# Side-chain recognition between a nanobody and a PadR family regulator

The target was a PadR family transcriptional regulator from an Acidobacteriota bacterium.

Target sequence: MGIRIRLSHPTLAILDALLAHPAQWHHGYAISLQTSIPSGTLYPILMRLDKRGWLETRWENSVPQGRPRRHLYRLTGAGREWAREELRAAQQREFWKPAASQA

Starting nanobody, numbered sequentially along its chain: QVQLQESGGGLVQAGGSLRLSCAASAAIFNAYLMGWYRQAPGKERAAAAAAYKYGGTSAADSVKGRFTISRDNAKNTVYLQMNSLKPEDTAVYYCAALASVLATSFYWGQGTQVTVSS

This is the structural model for those sequences.
């Protein structure tokens, strides 16, 4: 397994969603709805991005009565720069693929 | 139903210039990737130039320095400025878009003919 790891399509989709509003704090469930990525795939990705310093997290300040507080997510400044570069690289790979993969 | 609409093609003498436009419908607003392909007579369709959602552009070696792609997100439109045109640039030019990173196929325009006479 000595290959260079490309980011998965779900990871790229999450980065794209966060970059659309980079100053906003996002609930995980809102990211899930926006990207159509189920929670079982979404949260492991968010945890990895956070561990690597690409995300920052915090708790909600106030919540409706009877509901648990939830984590909010946002790209760090370094995370935004990294995400833009990764998305650009992925876009280049998609566009310059051989014609058969573009149908 | 047309998702991408090209315009600006035509007949031009070698050394001349043309500017192609591609307007995207609201359904593919803020496309992940937009660009231009071309298909010359007897050849396979090939990528010519791309503009990326988060900045930057790229172009095929055969058109570098002559073709410039730009993107106006407010108008949902991409442009291809073609300068120093050569007869070899004669082709049908197609606008193409990938609406999201999870999309499995490109949206294609109907194409616009560019003919460069010597």
């Amino acid at each position: 397994m000595g290959i260079r790891i490309r980011l998965s399509h779900p990871t790229l989709a999450i980065l794209d969603a966060l970059l659309a509003h980079p100053a906003q704090w996002h609930h995980g469930y809102a990211i899930s709805l926006q990207t159509s990525i189920p929670s079982g795939t979404l949260y492991p990705i968010l945890m990895r991005l956070d561990k690597r310093g690409w995300l920052e997290t915090r708790w909600e300040n106030s919540v409706p009565q009877g509901r648990p507080r939830r984590h909010l997510y946002r790209l760090t400044g370094a995370g935004r720069e990294w995400a833009r570069e990764e998305l650009r690289a992925a876009q280049q790979r998609e566009f310059w693929k051989p014609a058969a993969s573009q149908a | 139903q047309v998702q991408l609409q090209e315009s600006g093609g035509g007949l031009v003498q070698a050394g001349g210039s043309l500017r192609l436009s591609c307007a995207a419908s609201a359904a593919i607003f803020n496309a992940y990737l937009m660009g231009w392909y071309r298909q010359a007579p007897g050849k396979e369709r090939a990528a010519a130039a791309a503009a990326y959602k988060y900045g930057g552009t790229s172009a095929a070696d055969s058109v570098k320095g002559r073709f410039t792609i730009s993107r106006d997100n407010a108008k949902n439109t991409v442009y291809l400025q073609m300068n120093s045109l050569k007869p070899e640039d004669t082709a049908v030019y197609y606008c193409a878009a990938l609406a999201s990173v999870l999309a499995t196929s490109f949206y294609w325009g109907q194409g616009t003919q560019v003919t460069v006479s010597s």

All structures and binding effects described here were predicted by computation, and none was measured in a laboratory.

## CDR2 and the neighboring loops

The first candidate changed the binder's tyrosine 52 to phenylalanine and alanine 103 to serine. Tyr52, in CDR2, lay against target Arg88, Gln91 and Gln92 and hydrogen-bonded to target Trp96, while Ala103, in CDR3, had no lasting contact. The pair was predicted to be tolerated, with no gain, and the starting design remained the best design so far. Phe52 kept only the two glutamines, which suggested that the tyrosine's hydrogen bond was dispensable.

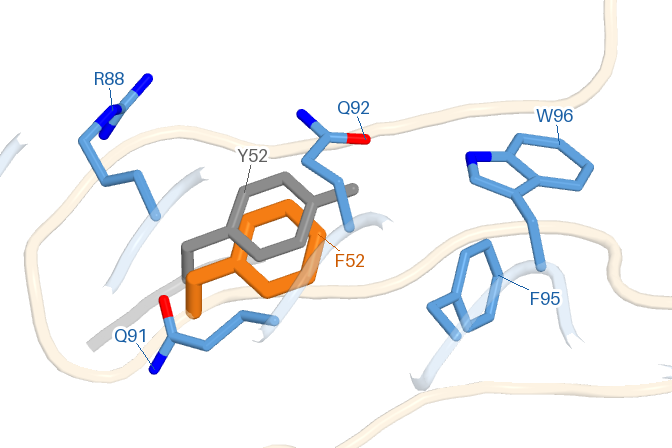
Tyrosine 52 to phenylalanine near target Arg88, Gln91, Gln92 and Trp96, with the old side chain in gray, the new one in orange and target residues in blue. Dashes in these pictures mark polar contacts in a single prediction; some don't hold up in repeat predictions, and the text doesn't count them.

The next candidate changed tyrosine 52 to histidine and tyrosine 54 to leucine. Binder Tyr54, also in CDR2, hydrogen-bonded to both the side chain and backbone of target Asp16 and nestled against target Leu19, Arg84 and Leu87. This pair was strongly disfavored by the calculation, which could not place the binder reliably. Leucine cannot replace a tyrosine hydroxyl, and histidine is smaller and more polar than tyrosine, so either could have contributed.

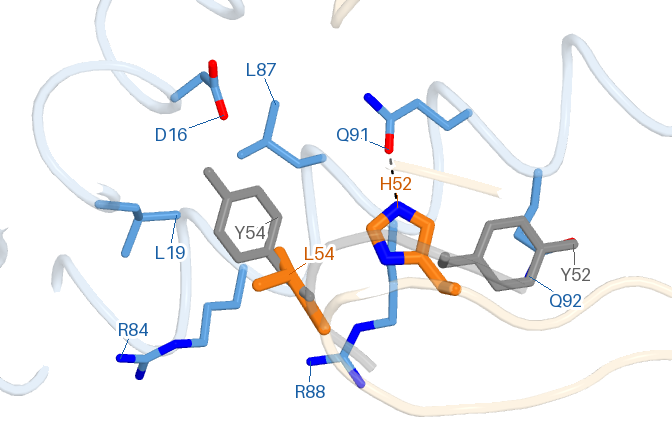
Tyrosine 52 to histidine and tyrosine 54 to leucine, with target Asp16, Leu19, Arg84, Leu87, Arg88 and Gln91.

Alanine 103 to serine was then tried alone, at a binder position that stayed clear of the target. Predicted affinity was essentially unchanged. Serine found no partner either, and binder Tyr37 and Phe106 let go of target Gln102 at no apparent cost.

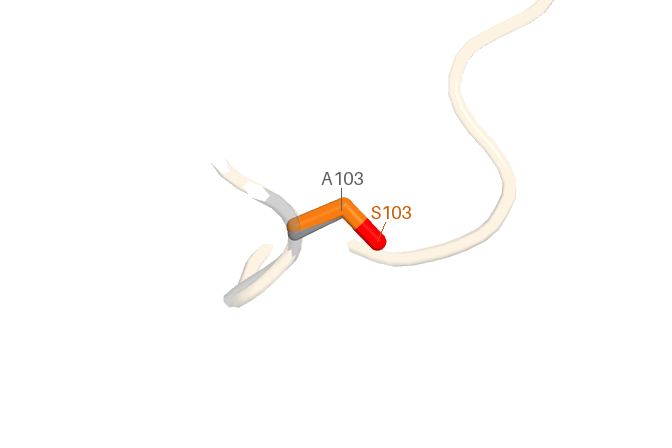
Alanine 103 to serine, with no target residue near enough to be drawn.

Glycine 55 to tryptophan altered a CDR2 residue that only grazed target Arg88. The substitution was expected to hurt. The indole did rest on Arg88, but binder Leu33 lost target Gln91 and binder Tyr54 lost target Arg84, so the added bulk probably unsettled its neighbors.

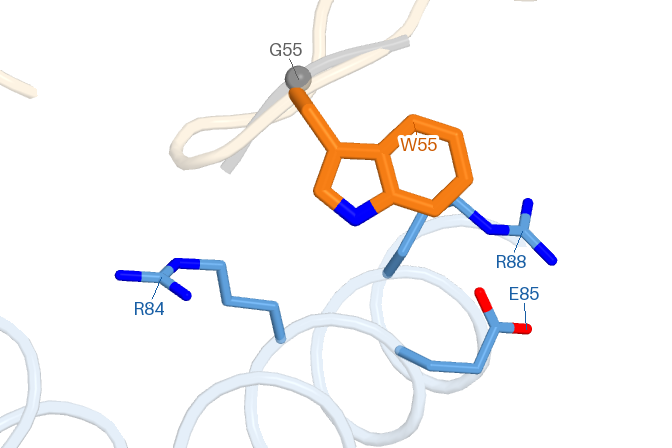
Glycine 55 to tryptophan beside target Arg84, Glu85 and Arg88.

Phenylalanine 29 to serine was combined with lysine 53 to arginine. Phe29, in CDR1, made no persistent contact, whereas Lys53, in CDR2, formed a salt bridge with target Asp16. The calculation was indifferent, and neither substitution was kept. Ser29 stayed off the target and Arg53 preserved the bridge, suggesting that either positive side chain could serve.

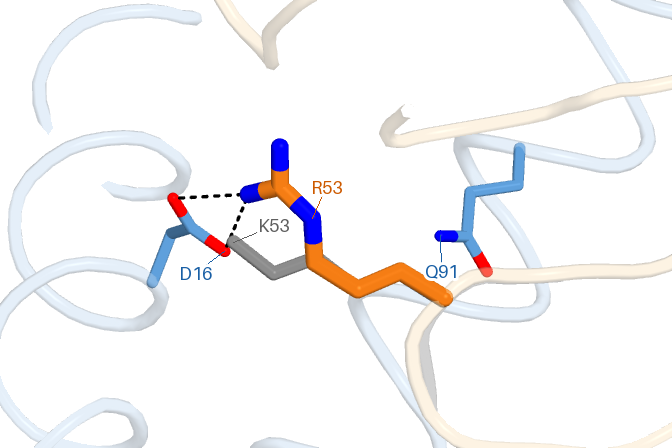
Lysine 53 to arginine with target Asp16 and Gln91.

## Around target Gln91 and Phe95

Another candidate changed leucine 33 to serine and serine 58 to phenylalanine. Leu33, in CDR1, touched target Gln91 and Phe95, and Ser58, in CDR2, lay against target Trp96 and hydrogen-bonded to it. The candidate was inferior by the score. Ser33 hydrogen-bonded to Gln91 but no longer reached Phe95, while Phe58 leaned on target Gln92 and Trp96 without a hydrogen bond. Binder Tyr32 also lost its hold on Gln91. Either lost nonpolar cover or lost hydrogen bonding could have explained the decline.

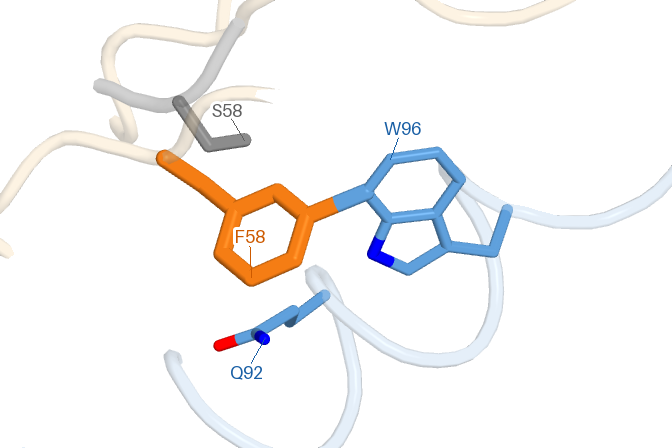
Serine 58 to phenylalanine near target Gln92 and Trp96.

Valine 101 to leucine lengthened a CDR3 side chain that sat on target Leu12 and Ala13. Predicted affinity was lower. Leu101 retained only Leu12, and binder Tyr52 came away from target Arg88, so the longer side chain apparently fitted less well than the compact valine.

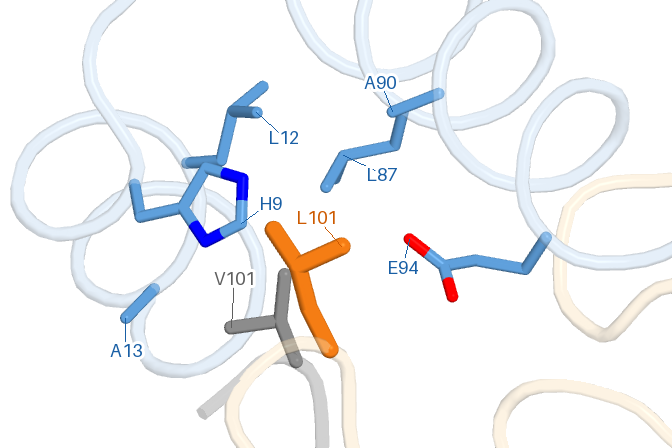
Valine 101 to leucine among target His9, Leu12, Ala13 and Leu87.

Tyrosine 32 to alanine was paired with tyrosine 52 to phenylalanine. Tyr32, in CDR1, contacted target Leu87 and Gln91, with a backbone hydrogen bond to the latter, and Tyr52 spanned target Arg88, Gln91, Gln92 and Trp96. The pair was favored by the calculation and became the best design so far. Ala32 still touched Gln91, and Phe52 kept all but the bond to Trp96. Binder Val101 moved from target Leu12 and Ala13 to Asp16 and Leu87, gaining a backbone hydrogen bond to Gln91. Removing the ring at position 32 may have made room for CDR3, although neither substitution was tested alone.

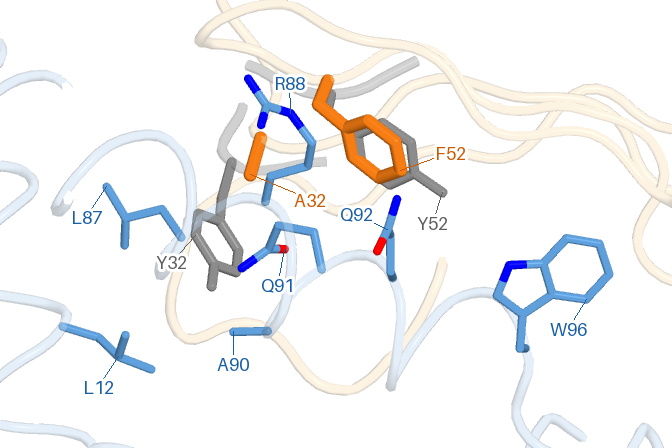
Tyrosine 32 to alanine and tyrosine 52 to phenylalanine, with target Leu87, Arg88, Gln91, Gln92 and Trp96.

On this new background, leucine 33 to glutamate was tried with lysine 53 to arginine. Leu33 still covered target Gln91 and Phe95, and Lys53 still paired with target Asp16. The candidate was predicted to be severely damaging, and no dependable binding arrangement emerged. Since arginine had been tolerated earlier, suspicion fell on the glutamate, whose charge would be costly to bury against an aromatic ring.

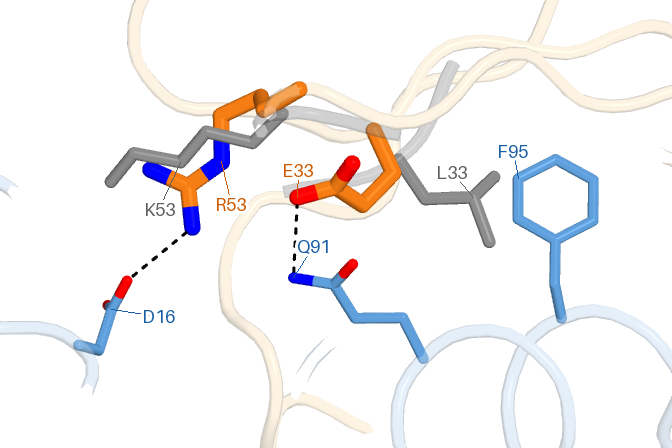
Leucine 33 to glutamate and lysine 53 to arginine, with target Asp16, Gln91 and Phe95.

Valine 101 to leucine was revisited, now that the binder's valine lay against target Asp16 and Leu87 and its backbone bonded to target Gln91. Predicted affinity was much lower. Leu101 touched target Leu12 and Leu87 but gave up Asp16 and the hydrogen bond, although binder Ala32 gained one to Gln91. The site seemed too snug for an extra carbon.

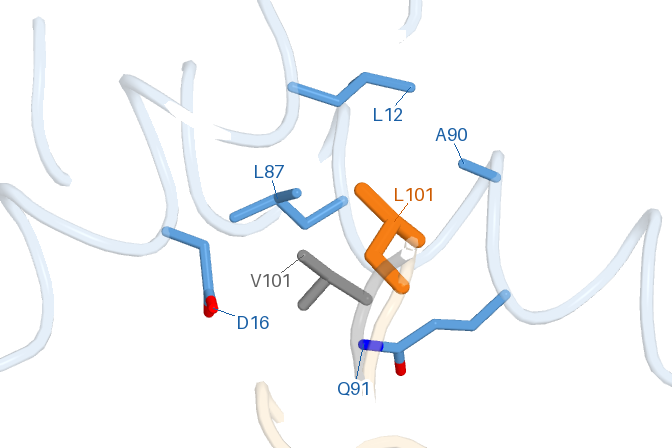
Valine 101 to leucine among target Leu12, Asp16, Leu87 and Gln91.

## CDR2 from target Asp16 to Trp96

Glycine 55 to tyrosine replaced a binder residue whose backbone now hydrogen-bonded to target Arg88. The substitution was expected to hurt considerably. The binder shifted, bringing Tyr55 against target Leu19 and Arg84, with hydrogen bonds to target Asp16 and Arg84. Binder Phe52 left target Arg88 and Gln92 for Asp16 and Leu87. As with tryptophan, a ring here apparently won contacts of its own at the expense of the surrounding fit.

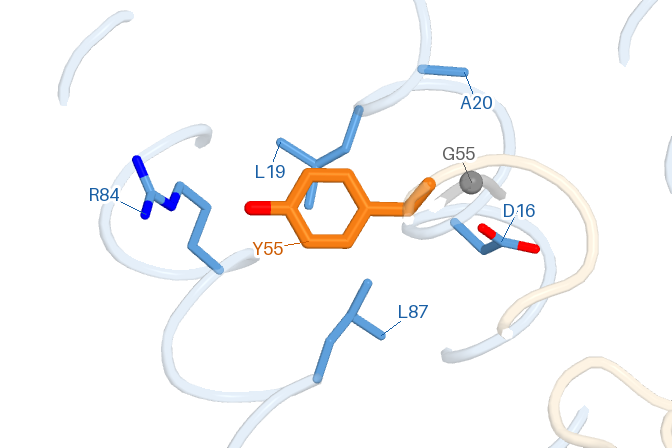
Glycine 55 to tyrosine near target Asp16, Leu19, Arg84 and Leu87, with the old binder laid onto the new pose.

Serine 58 to threonine added a methyl group to a binder side chain that hydrogen-bonded to target Trp96. It was predicted to be advantageous, and this candidate became the best design so far. Thr58 kept the bond and also pressed against target Phe95 and Trp96. The methyl probably filled space beside the rings while the hydroxyl stayed in place.

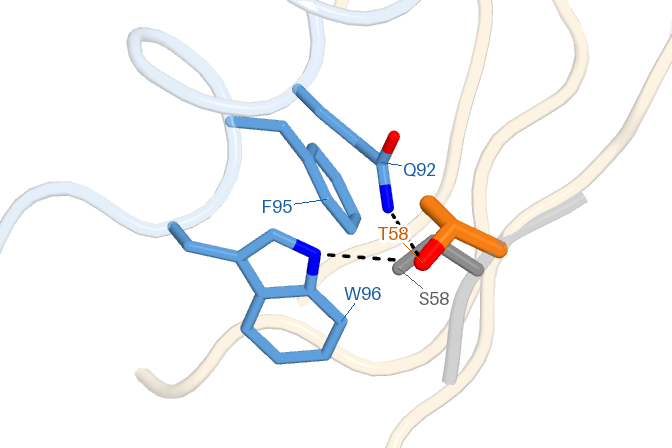
Serine 58 to threonine with target Gln92, Phe95 and Trp96.

Tyrosine 54 to glycine removed the binder side chain that engaged target Asp16, Leu19, Arg84 and Leu87. The candidate was far inferior by the score. Gly54 held none of these contacts, which marked the tyrosine as a likely anchor, its ring supplying nonpolar surface and its hydroxyl a polar link.

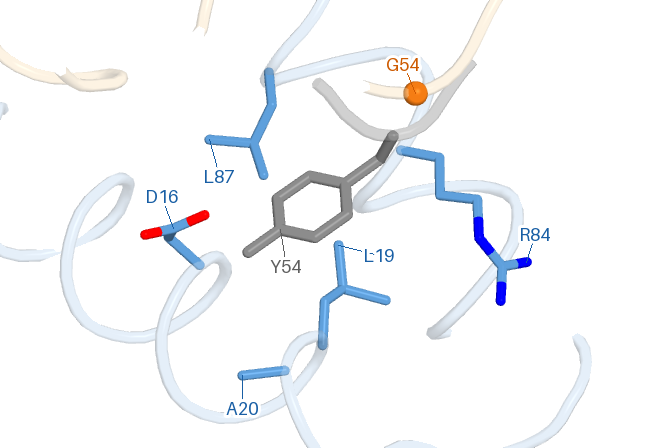
Tyrosine 54 to glycine with target Asp16, Leu19, Arg84 and Leu87.

Lysine 53 to arginine was next tested alone at the salt bridge to target Asp16. It was predicted to be tolerated without benefit, so lysine stayed. Arg53 formed the same bridge, further implicating Glu33 in the earlier loss of a reliable pose.

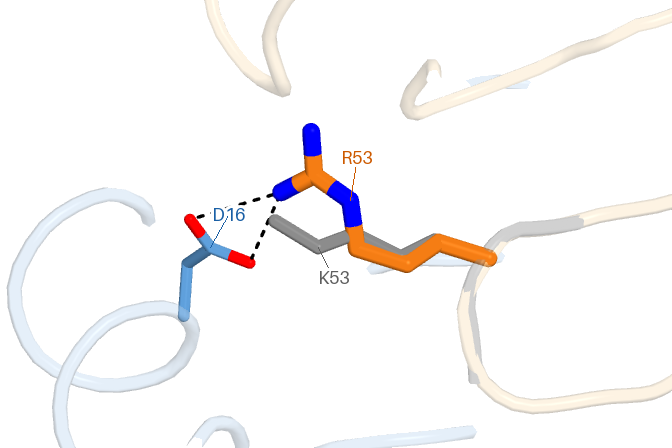
Lysine 53 to arginine opposite target Asp16.

Alanine 59 to serine changed a CDR2 residue that merely brushed target Trp96. Predicted affinity hardly moved, and alanine was retained. Ser59 was just as peripheral, so its hydroxyl probably had little to offer.

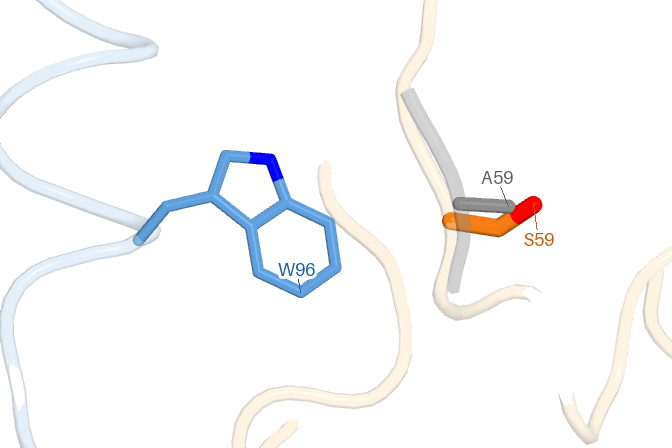
Alanine 59 to serine near target Trp96.

## CDR3 and the target's N-terminal helix

Serine 105 to alanine concerned a CDR3 position with no regular partner on the target. The calculation neither favored nor disfavored it, and it was not carried forward. Ala105 likewise made no lasting contact.

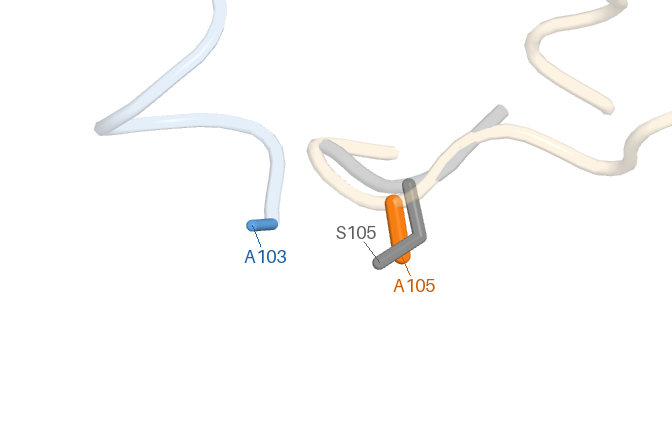
Serine 105 to alanine with the target's Ala103.

Leucine 102 to phenylalanine enlarged a CDR3 residue resting on target His9 and Leu12. The candidate was about level by the score and was set aside. Phe102 touched target His9 and Ala13, while binder Val101 picked up Leu12. This edge of the interface seemed to accept either hydrophobic shape.

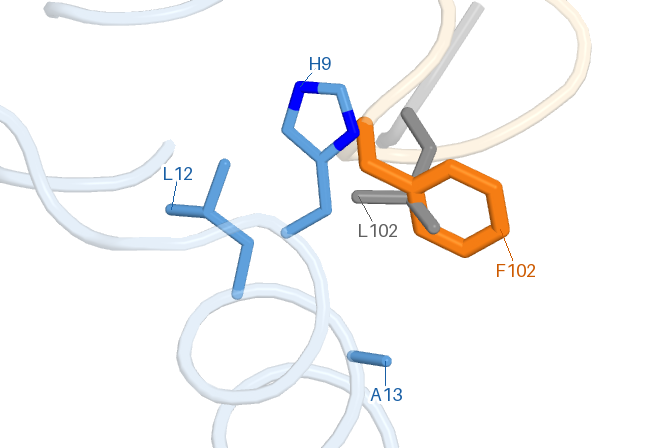
Leucine 102 to phenylalanine with target His9, Leu12 and Ala13.

Alanine 32 to methionine was combined with lysine 53 to isoleucine. Binder Ala32 touched target Gln91, and binder Lys53 bridged to target Asp16. The pair was heavily disfavored by the calculation. Met32 spread over target Asp16, Leu87 and Gln91, but Ile53 made no stable contact, and binder Tyr54 lost its bond to the Asp16 backbone. Leaving the aspartate without a countercharge was a plausible cause, though renewed bulk at position 32 could have shared the blame.

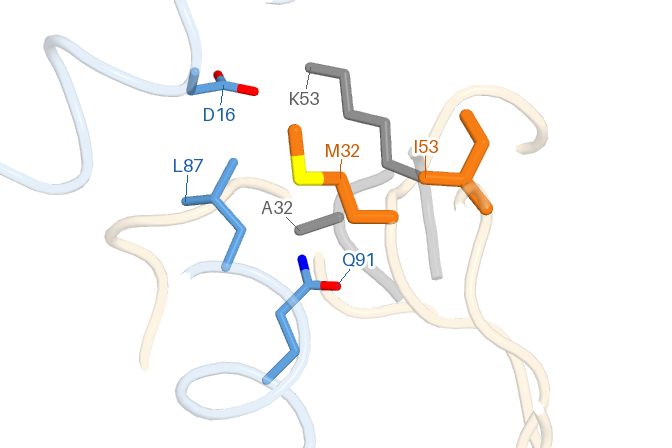
Alanine 32 to methionine and lysine 53 to isoleucine, with target Asp16, Leu87 and Gln91.

Threonine 58 to isoleucine was tried with valine 101 to leucine. Binder Thr58 lay on target Phe95 and Trp96, hydrogen-bonding to the latter, and binder Val101 touched target Asp16 and Leu87. Predicted affinity fell sharply. Ile58 added target Gln92 but lost the hydrogen bond, and Leu101 exchanged Asp16 for target Leu12 and Gln91. Leucine had already been predicted to be damaging alone, so the isoleucine's share remained uncertain.

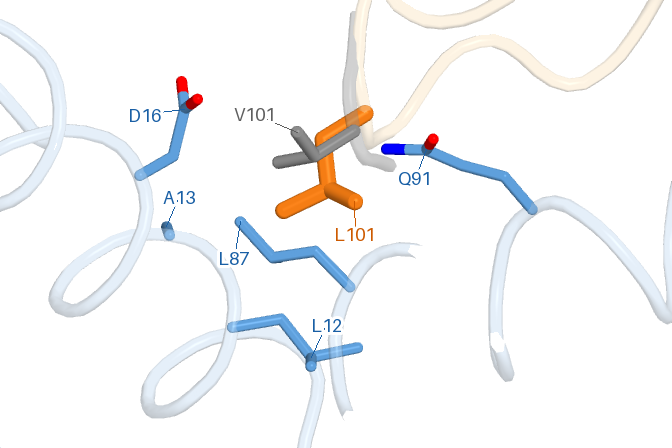
Threonine 58 to isoleucine and valine 101 to leucine, shown at position 101 with target Leu12, Asp16, Leu87 and Gln91.

## The interface as a whole

The best design overall carried tyrosine 32 to alanine, tyrosine 52 to phenylalanine and serine 58 to threonine. It was far superior to the starting nanobody by the score, and its interface was modelled with confidence.

Final sequence: QVQLQESGGGLVQAGGSLRLSCAASAAIFNAALMGWYRQAPGKERAAAAAAFKYGGTTAADSVKGRFTISRDNAKNTVYLQMNSLKPEDTAVYYCAALASVLATSFYWGQGTQVTVSS

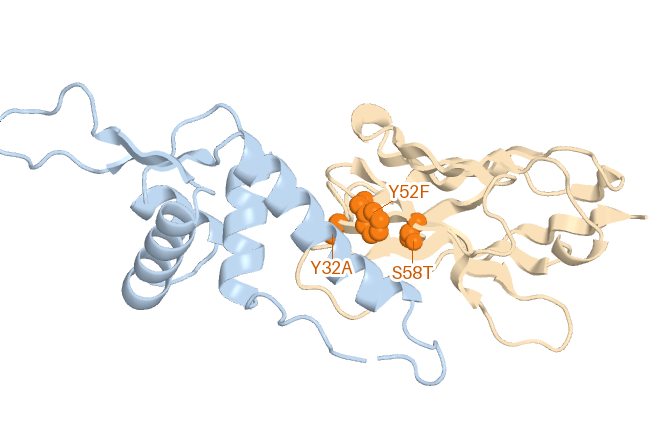
The final complex, with the target in pale blue, the binder in pale orange and the side chains that differ from the start as orange spheres.

Around target Asp16, the predictions favored a positive side chain at binder position 53, either lysine or arginine, and a tyrosine at 54 that also reached target Leu19, Arg84 and Leu87. Along the helix bearing target Arg88, Gln91 and Gln92, they favored phenylalanine at binder position 52 together with a small alanine at 32, and a compact valine at 101 beside target Leu87.

At target Phe95 and Trp96, the favored partners were a nonpolar leucine at binder position 33 and a threonine at 58, offering both a methyl and a hydroxyl. The binder's Tyr37, Ala47, Ala50, Ala60 and Phe106 completed this patch but were never varied. Binder positions 29, 59, 102, 103 and 105 were indifferent to the substitutions tried.

The predictions argued against large rings in place of binder Gly55, leucine at 101 and removal of Tyr54. Less directly, they also argued against a polar or charged residue at 33 and loss of the charge at 53. Throughout, new contacts were a poor guide when they came at the cost of the existing fit.